Researcher: The target is a MoaD/ThiS family protein from Actinomycetota: MPVVILRAPLKDLAGGNRELRLGGADVRAVIRSLESSWPKTIGWILDDQGRVRQHVNVFLNGERVREDAKVGADDTIHVLASITGGA

The starting minibinder is: SEELLEKIRRLLEEIRRLLEEKYRKARARGAKKGKEVSPAIFNNFFSNFEYLASRYREARRKKASENALKKLYQQAKDLYDDVADLDEPQ

Co-folded model of the target and the binder:
Amino acid sequence: MPVVILRAPLKDLAGGNRELRLGGADVRAVIRSLESSWPKTIGWILDDQGRVRQHVNVFLNGERVREDAKVGADDTIHVLASITGGA
Amino acid sequence: SEELLEKIRRLLEEIRRLLEEKYRKARARGAKKGKEVSPAIFNNFFSNFEYLASRYREARRKKASENALKKLYQQAKDLYDDVADLDEPQ
């Protein structure tokens, strides 16, 4: 299972876990697995269209990706704030 | 507020120093382990820093409201915590 690395405040919304192993074949599916396990995380990463929010960047093995990027079992996903552009 | 502006300035300076130090250490560690350094992740933090620095300069010039300064200070504290936690070993 890919590893998802979380930081505050998402870490706190996900039971205090820094790292979670979550199933999914792409970034969106992995994030949906997070939301299913930790419903308080809903809306923090994906918008209501299932796209990564303007103020969030997702990195797959250190490379910025969109929600449709394919994910393998040994992959690492970072979810980081992006405060540029602020609107 | 001049005190809050000065707190923001000092915090931004500390964020820059810490981020540069962590980037340097991560590059050295990645090279020793044969793992690629991820400049894109660090650039995310650098971009956040530059945005806050720009907003600080604007807030100082336009004498931003106390509420705007409090929001800016909180954003800077959040960025500091994120940078401090970056690549923390378990």

Modeller: The structures and binding changes all come from a prediction model, not from measurement.

Researcher: The first variant has binder edits K35R and D85E. K35, in a loop, has no steady target contact, while D85 on helix 3 forms salt bridges with target R7 and R18. What happens?

Modeller: Predicted affinity is about the same, so the starting design remains the running best. R35 pairs with target E19 but sits near the positive R21, and E85 bridges to target R7 and K11. The electrostatic gains and losses may cancel.

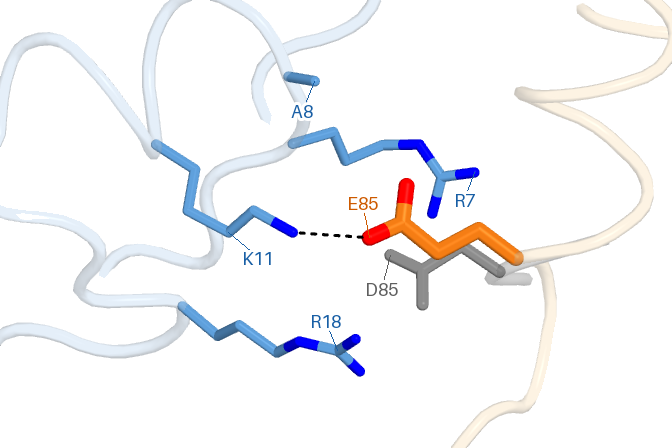
D85E beside target R7, K11 and R18, with the old side chain gray, the new one orange and target residues blue. Dashes in these pictures mark polar contacts in a single prediction; the text follows the consensus of the predictions, so the two can differ.

Researcher: What about N44Q and Y51Q on helix 2? N44 hydrogen-bonds to target N57 and the A81 backbone and rests on F59 and L80. Y51 lies against target I83 and T84.

Modeller: The pair is predicted to be helpful and becomes the running best. Q44 lies against target N57, F59 and L80 and hydrogen-bonds to R64 and S82, while Q51 keeps the tyrosine's partners. Glutamine's extra reach at 44 is a plausible reason, though either edit could contribute.

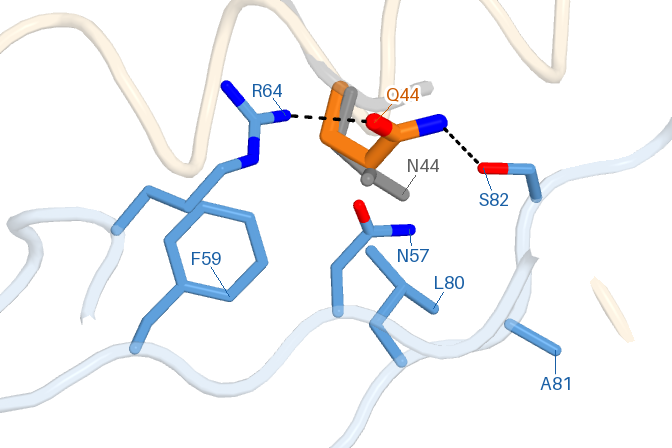
N44Q among target N57, F59, R64, L80 and S82.

Researcher: And D78F with P89E? D78 on helix 3 only grazes target A8, and the loop residue P89 brushes target R18 and E19.

Modeller: This is computed to be unfavorable. F78 settles against target A8 and E89 just reaches target I5, but binder I41 and D82 lose backbone hydrogen bonds. The bulky ring may shift how the binder sits.

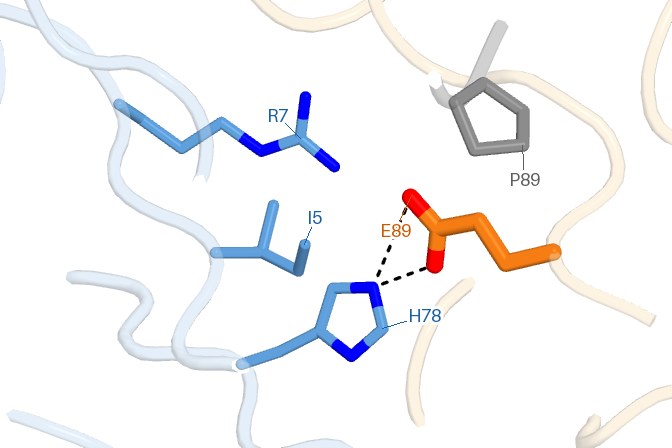
P89E near target I5, R7 and H78, with the old binder laid onto the new pose.

Researcher: How do Q44S and F45L fare? Q44 has those bonds to target R64 and S82, and its neighbor F45 leans on target L80.

Modeller: Predicted affinity is much lower. S44 touches only target F59, and L45 has no lasting contact. Both smaller side chains probably fall short of the surface their predecessors covered.

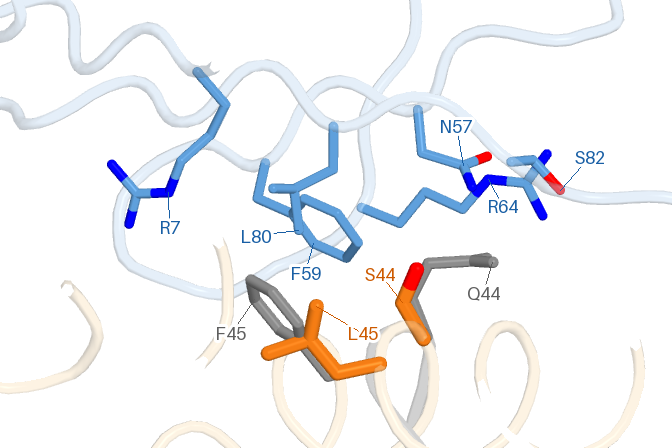
Q44S and F45L facing target N57, F59, R64, L80 and S82.

Researcher: Take Q51E and R55T, along helix 2. Q51 rests on target I83 and T84, and R55 hydrogen-bonds to the target's T84 backbone.

Modeller: Together they are predicted to be harmful. E51 adds a hydrogen bond to the target's G85 backbone, but T55 loses steady contact, and binder Q44 lets go of target R64. Threonine may be too short here, and a charge at 51 may be costly to bury.

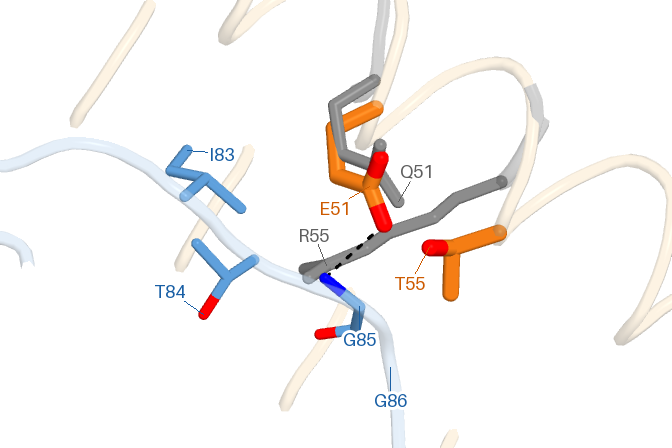
Q51E and R55T alongside target I83, T84 and G85.

Researcher: What of D82N and E88V? D82 on helix 3 lies against target R7 and bonds to it through its own backbone. E88, in the tail, has no steady partner.

Modeller: They are predicted to be harmless but bring no gain, so neither is kept. N82 touches target R7 and A8 and hydrogen-bonds to the A8 backbone, while V88 stays free. Binder I41 loses contact with target G62, perhaps offsetting the new bond.

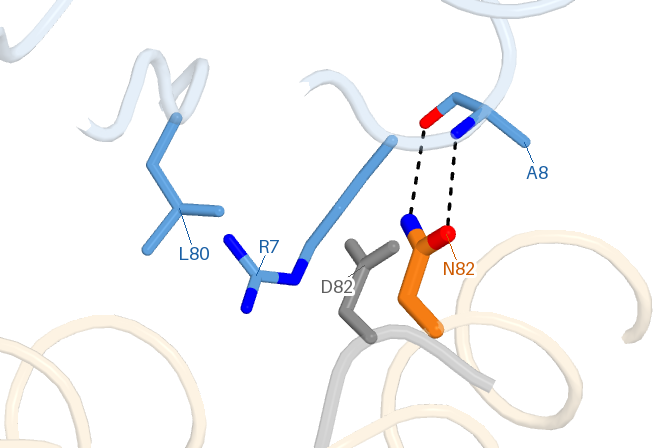
D82N beside target R7, A8 and L80.

Researcher: Then A40R and F45M on helix 2, where A40 sits on target F59 and F45 on target L80?

Modeller: Predicted affinity is lower. Both contacts persist, and R40 even adds a salt bridge to target E63. Flexible methionine may replace the aromatic ring poorly, which would fit the F45L variant, but neither variant isolates position 45.

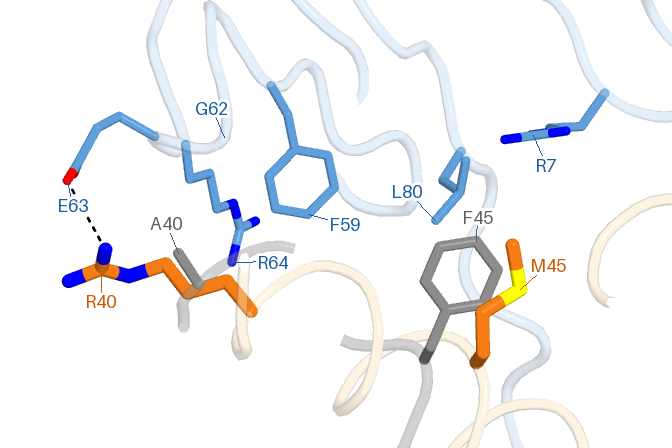
A40R and F45M near target F59, E63 and L80.

Researcher: Suppose R55N is paired with D82N. R55 bonds to the target's T84 backbone, and D82 contacts target R7.

Modeller: That combination is computed to be favorable, and both edits join N44Q and Y51Q in the running best. N55 keeps the bond to target T84, and N82 again bonds to the target's A8 backbone. Binder F45 also gains contact with target R7, and binder D78 with target A8. Asparagine can donate a side-chain hydrogen bond, which aspartate normally cannot. Still, D82N gives no gain alongside E88V, so the benefit may depend on N55.

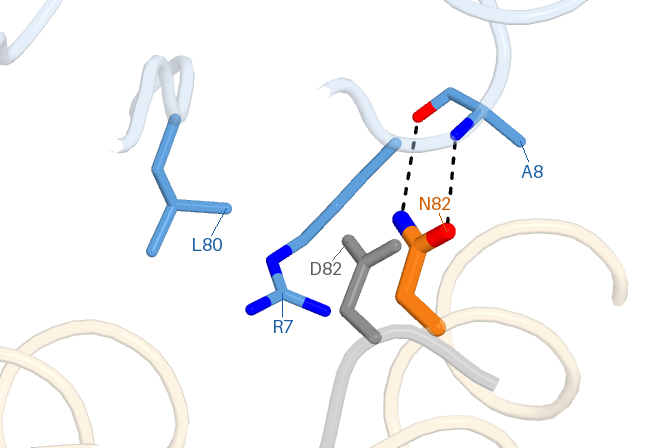
D82N with target R7, A8 and L80.

Researcher: What do V37L and A40K do? V37, in the loop, skims target R7 and H78, and A40 rests on target F59.

Modeller: Predicted affinity hardly moves, and the running best stands. L37 only brushes target H78, while K40 trades target F59 for a salt bridge with E63. As with A40R, reaching that charge brings no evident benefit, perhaps because water competes for it.

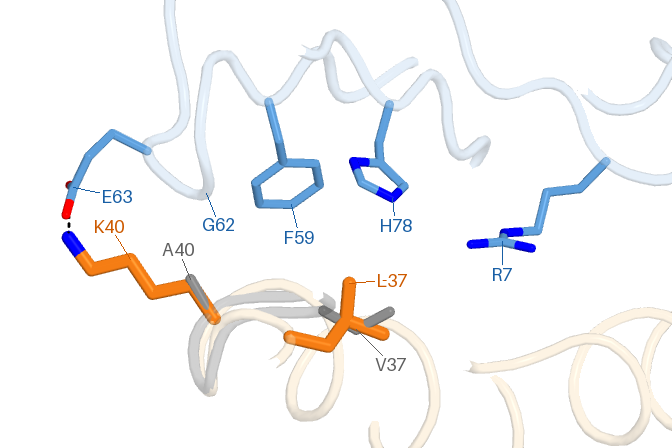
A40K and V37L near target F59, E63 and H78.

Researcher: How about N48L and Q75L? N48 on helix 2 hydrogen-bonds to the target backbone at A81 and I83. Q75 on helix 3 has only slight contact with target I83.

Modeller: This is predicted to be very harmful. No reliable bound arrangement emerges, so there are no new contacts to describe. Leucine's side chain cannot form the asparagine's hydrogen bonds, making N48L the likelier cause, though Q75L may contribute.

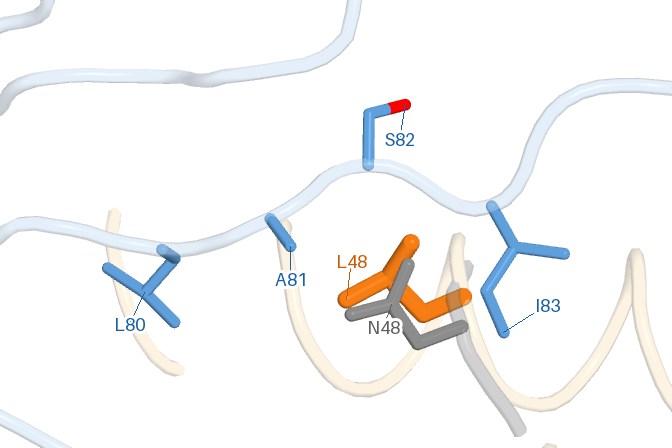
N48L beside target L80, A81, S82 and I83.

Researcher: And S38H with D78F? The loop residue S38 hydrogen-bonds to the target's G62 backbone, and D78 now lies against target A8.

Modeller: Predicted affinity is far lower, and the binder cannot be placed with confidence. D78F appears in an earlier unfavorable variant too, which suggests the ring is unwelcome, but contacts cannot confirm that.

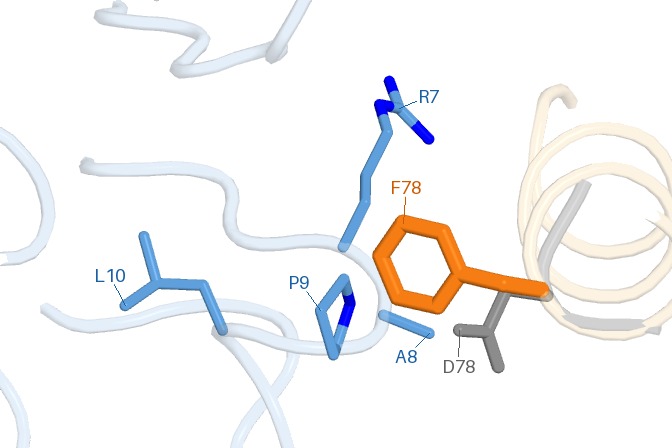
D78F near target R7, A8, P9 and L10, with the variant laid onto the earlier design's pose.

Researcher: Consider E36N and Q51M. E36, in the loop, grazes target H78, and Q51 lies along target I83, T84 and G85.

Modeller: The pair is computed to be neutral and is not carried forward. N36 has no stable contact, and M51 covers the same target residues as glutamine. Position 51 seems to accept a flexible, uncharged side chain, polar or not.

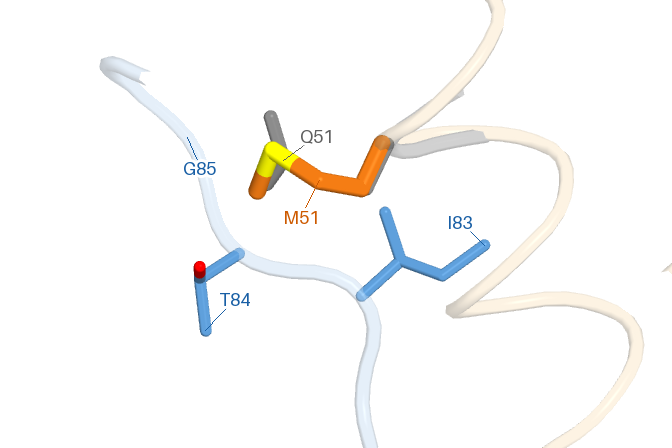
Q51M against target I83, T84 and G85.

Researcher: What happens with K35R and D78V? In the running best, K35 forms a salt bridge with target E19, and D78 touches target A8.

Modeller: They are computed to be strongly unfavorable. R35 keeps the bridge and touches target T76, though it is near the positive R21, while V78 scarcely reaches target A8. K35R is tolerated in the first variant, whereas every variant replacing D78 does worse. That points to the aspartate, although its modest contact does not explain so large a drop.

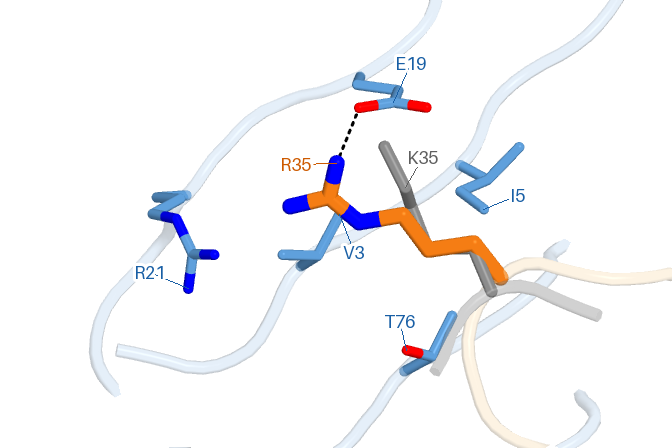
K35R among target E19, R21 and T76.

Researcher: What if S38H comes with L79M? S38 bonds to the target's G62 backbone, and L79 on helix 3 just reaches target I83.

Modeller: These are predicted to be harmless, leaving the running best unchanged. H38 rests against target N61 and G62 without the hydrogen bond, and M79 meets target I83 more fully. Since histidine is tolerated here, D78F looks the likelier problem in the earlier S38H variant.

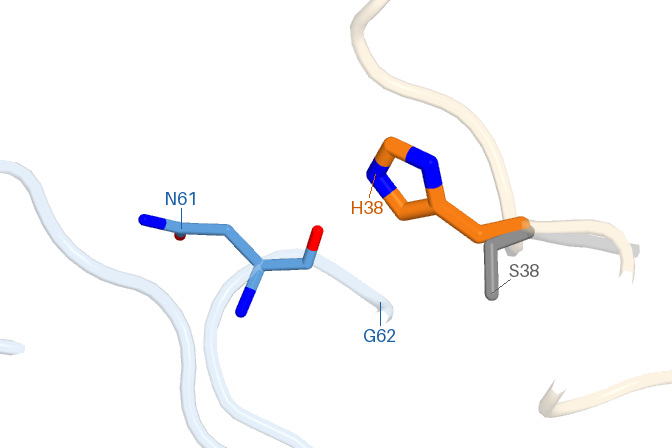
S38H beside target N61 and G62.

Researcher: How do N82E and L86F compare? N82 touches target R7 and A8 and bonds to the A8 backbone. L86, in the tail, brushes target R7.

Modeller: Predicted affinity is lower. F86 finds target H78, but E82 keeps only target R7, and the contacts of binder F45 with target R7 and binder D78 with target A8 disappear. Losing the amide's hydrogen bond may loosen this patch.

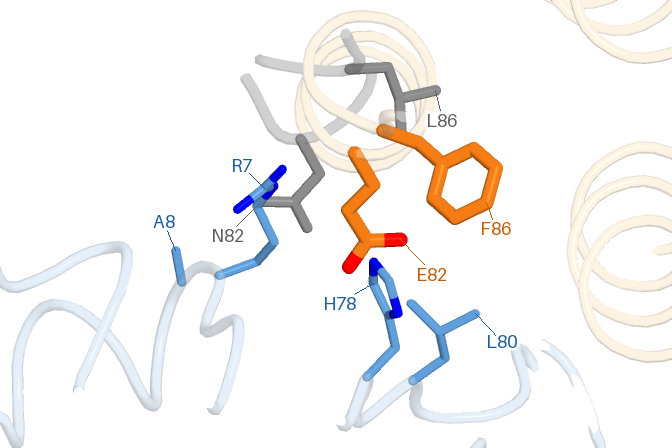
N82E and L86F near target R7, A8 and H78.

Researcher: And D81E with D85E on helix 3? D81 has no steady contact. D85 now bridges to target K11, and its backbone bonds to target R18.

Modeller: The edits are predicted to be helpful, and both enter the running best. E81 forms a salt bridge with target K11 despite the nearby negative D12, while E85 keeps its bridge and lies against target R18. The longer reach at 81 is a likely reason, as D85E gives no gain in the first variant, though the background differs there.

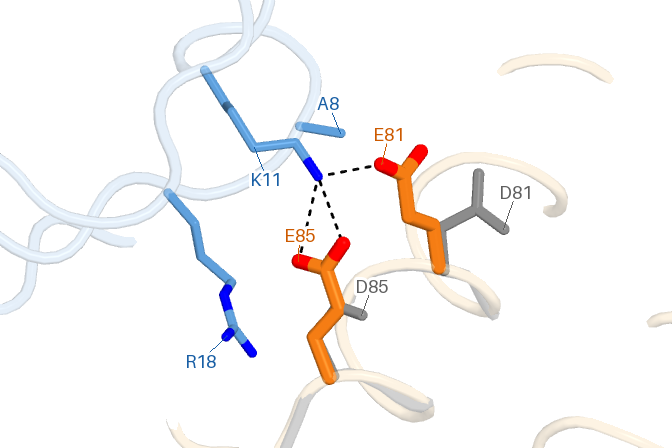
D85E and D81E beside target A8, K11 and R18.

Researcher: What about N55R and N82D, restoring the starting residues? N55 bonds to the target backbone at T84, and N82 at A8.

Modeller: The reversal is computed to be strongly unfavorable. R55 still bonds to target T84, and D82 gains a salt bridge with target R7 but loses A8. Binder F45 also parts from target R7. This suggests the neutral amide suits 82 better than a charge, although the result belongs to the pair.

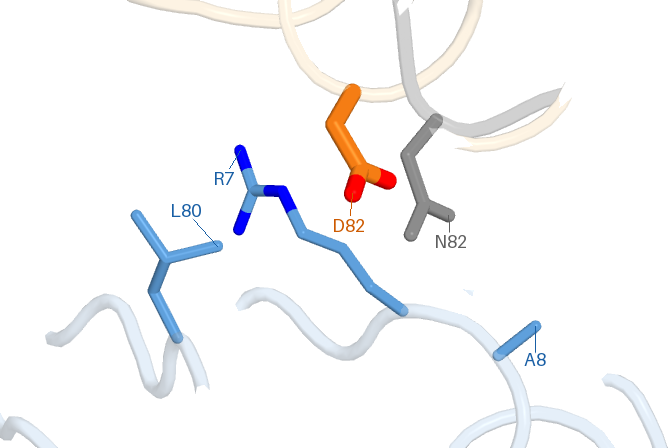
N82D next to target R7, A8 and L80.

Researcher: Which design is best overall?

Modeller: It carries N44Q, Y51Q, R55N, D81E, N82 in place of D82, and D85E. Its interface is confidently modelled, and its predicted binding is far better than the starting design's. Its sequence is: SEELLEKIRRLLEEIRRLLEEKYRKARARGAKKGKEVSPAIFNQFFSNFEQLASNYREARRKKASENALKKLYQQAKDLYENVAELDEPQ

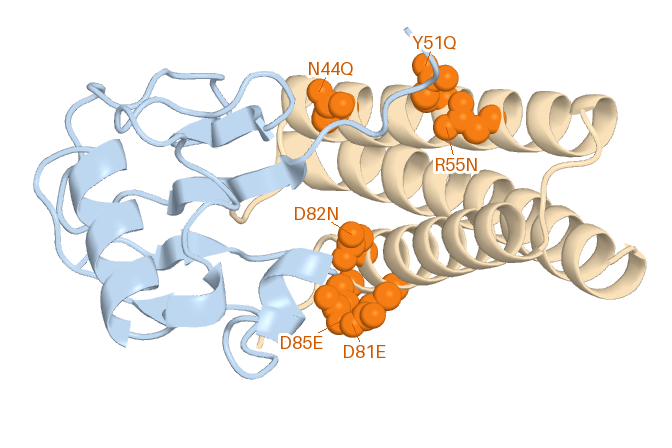
The whole final complex, with the target pale blue, the binder pale orange and side chains that differ from the start as orange spheres.

Researcher: So what does this target want from a binder?

Modeller: The edits come in pairs, so preferences at single positions are inferences. On helix 2, the predictions favor nonpolar side chains at 40, 41, 45 and 52, covering target F59, H78, L80 and I83, with an aromatic ring at 45. Among these they favor neutral amides: Q44 reaching target N57, R64 and S82, and N48 and N55 bonding to the target backbone at A81, I83 and T84. Glutamine or methionine suits binder position 51.

On helix 3, they favor aspartate at 78 and asparagine at 82 beside target A8, and glutamates at 81 and 85 reaching target K11. They disfavor shrinking binder residues 44 and 45, making 48 hydrophobic, replacing D78 with a nonpolar residue, or putting an acid at 82. An added salt bridge is not enough in itself, since variants bridging binder position 40 to target E63 show no gain in predicted affinity.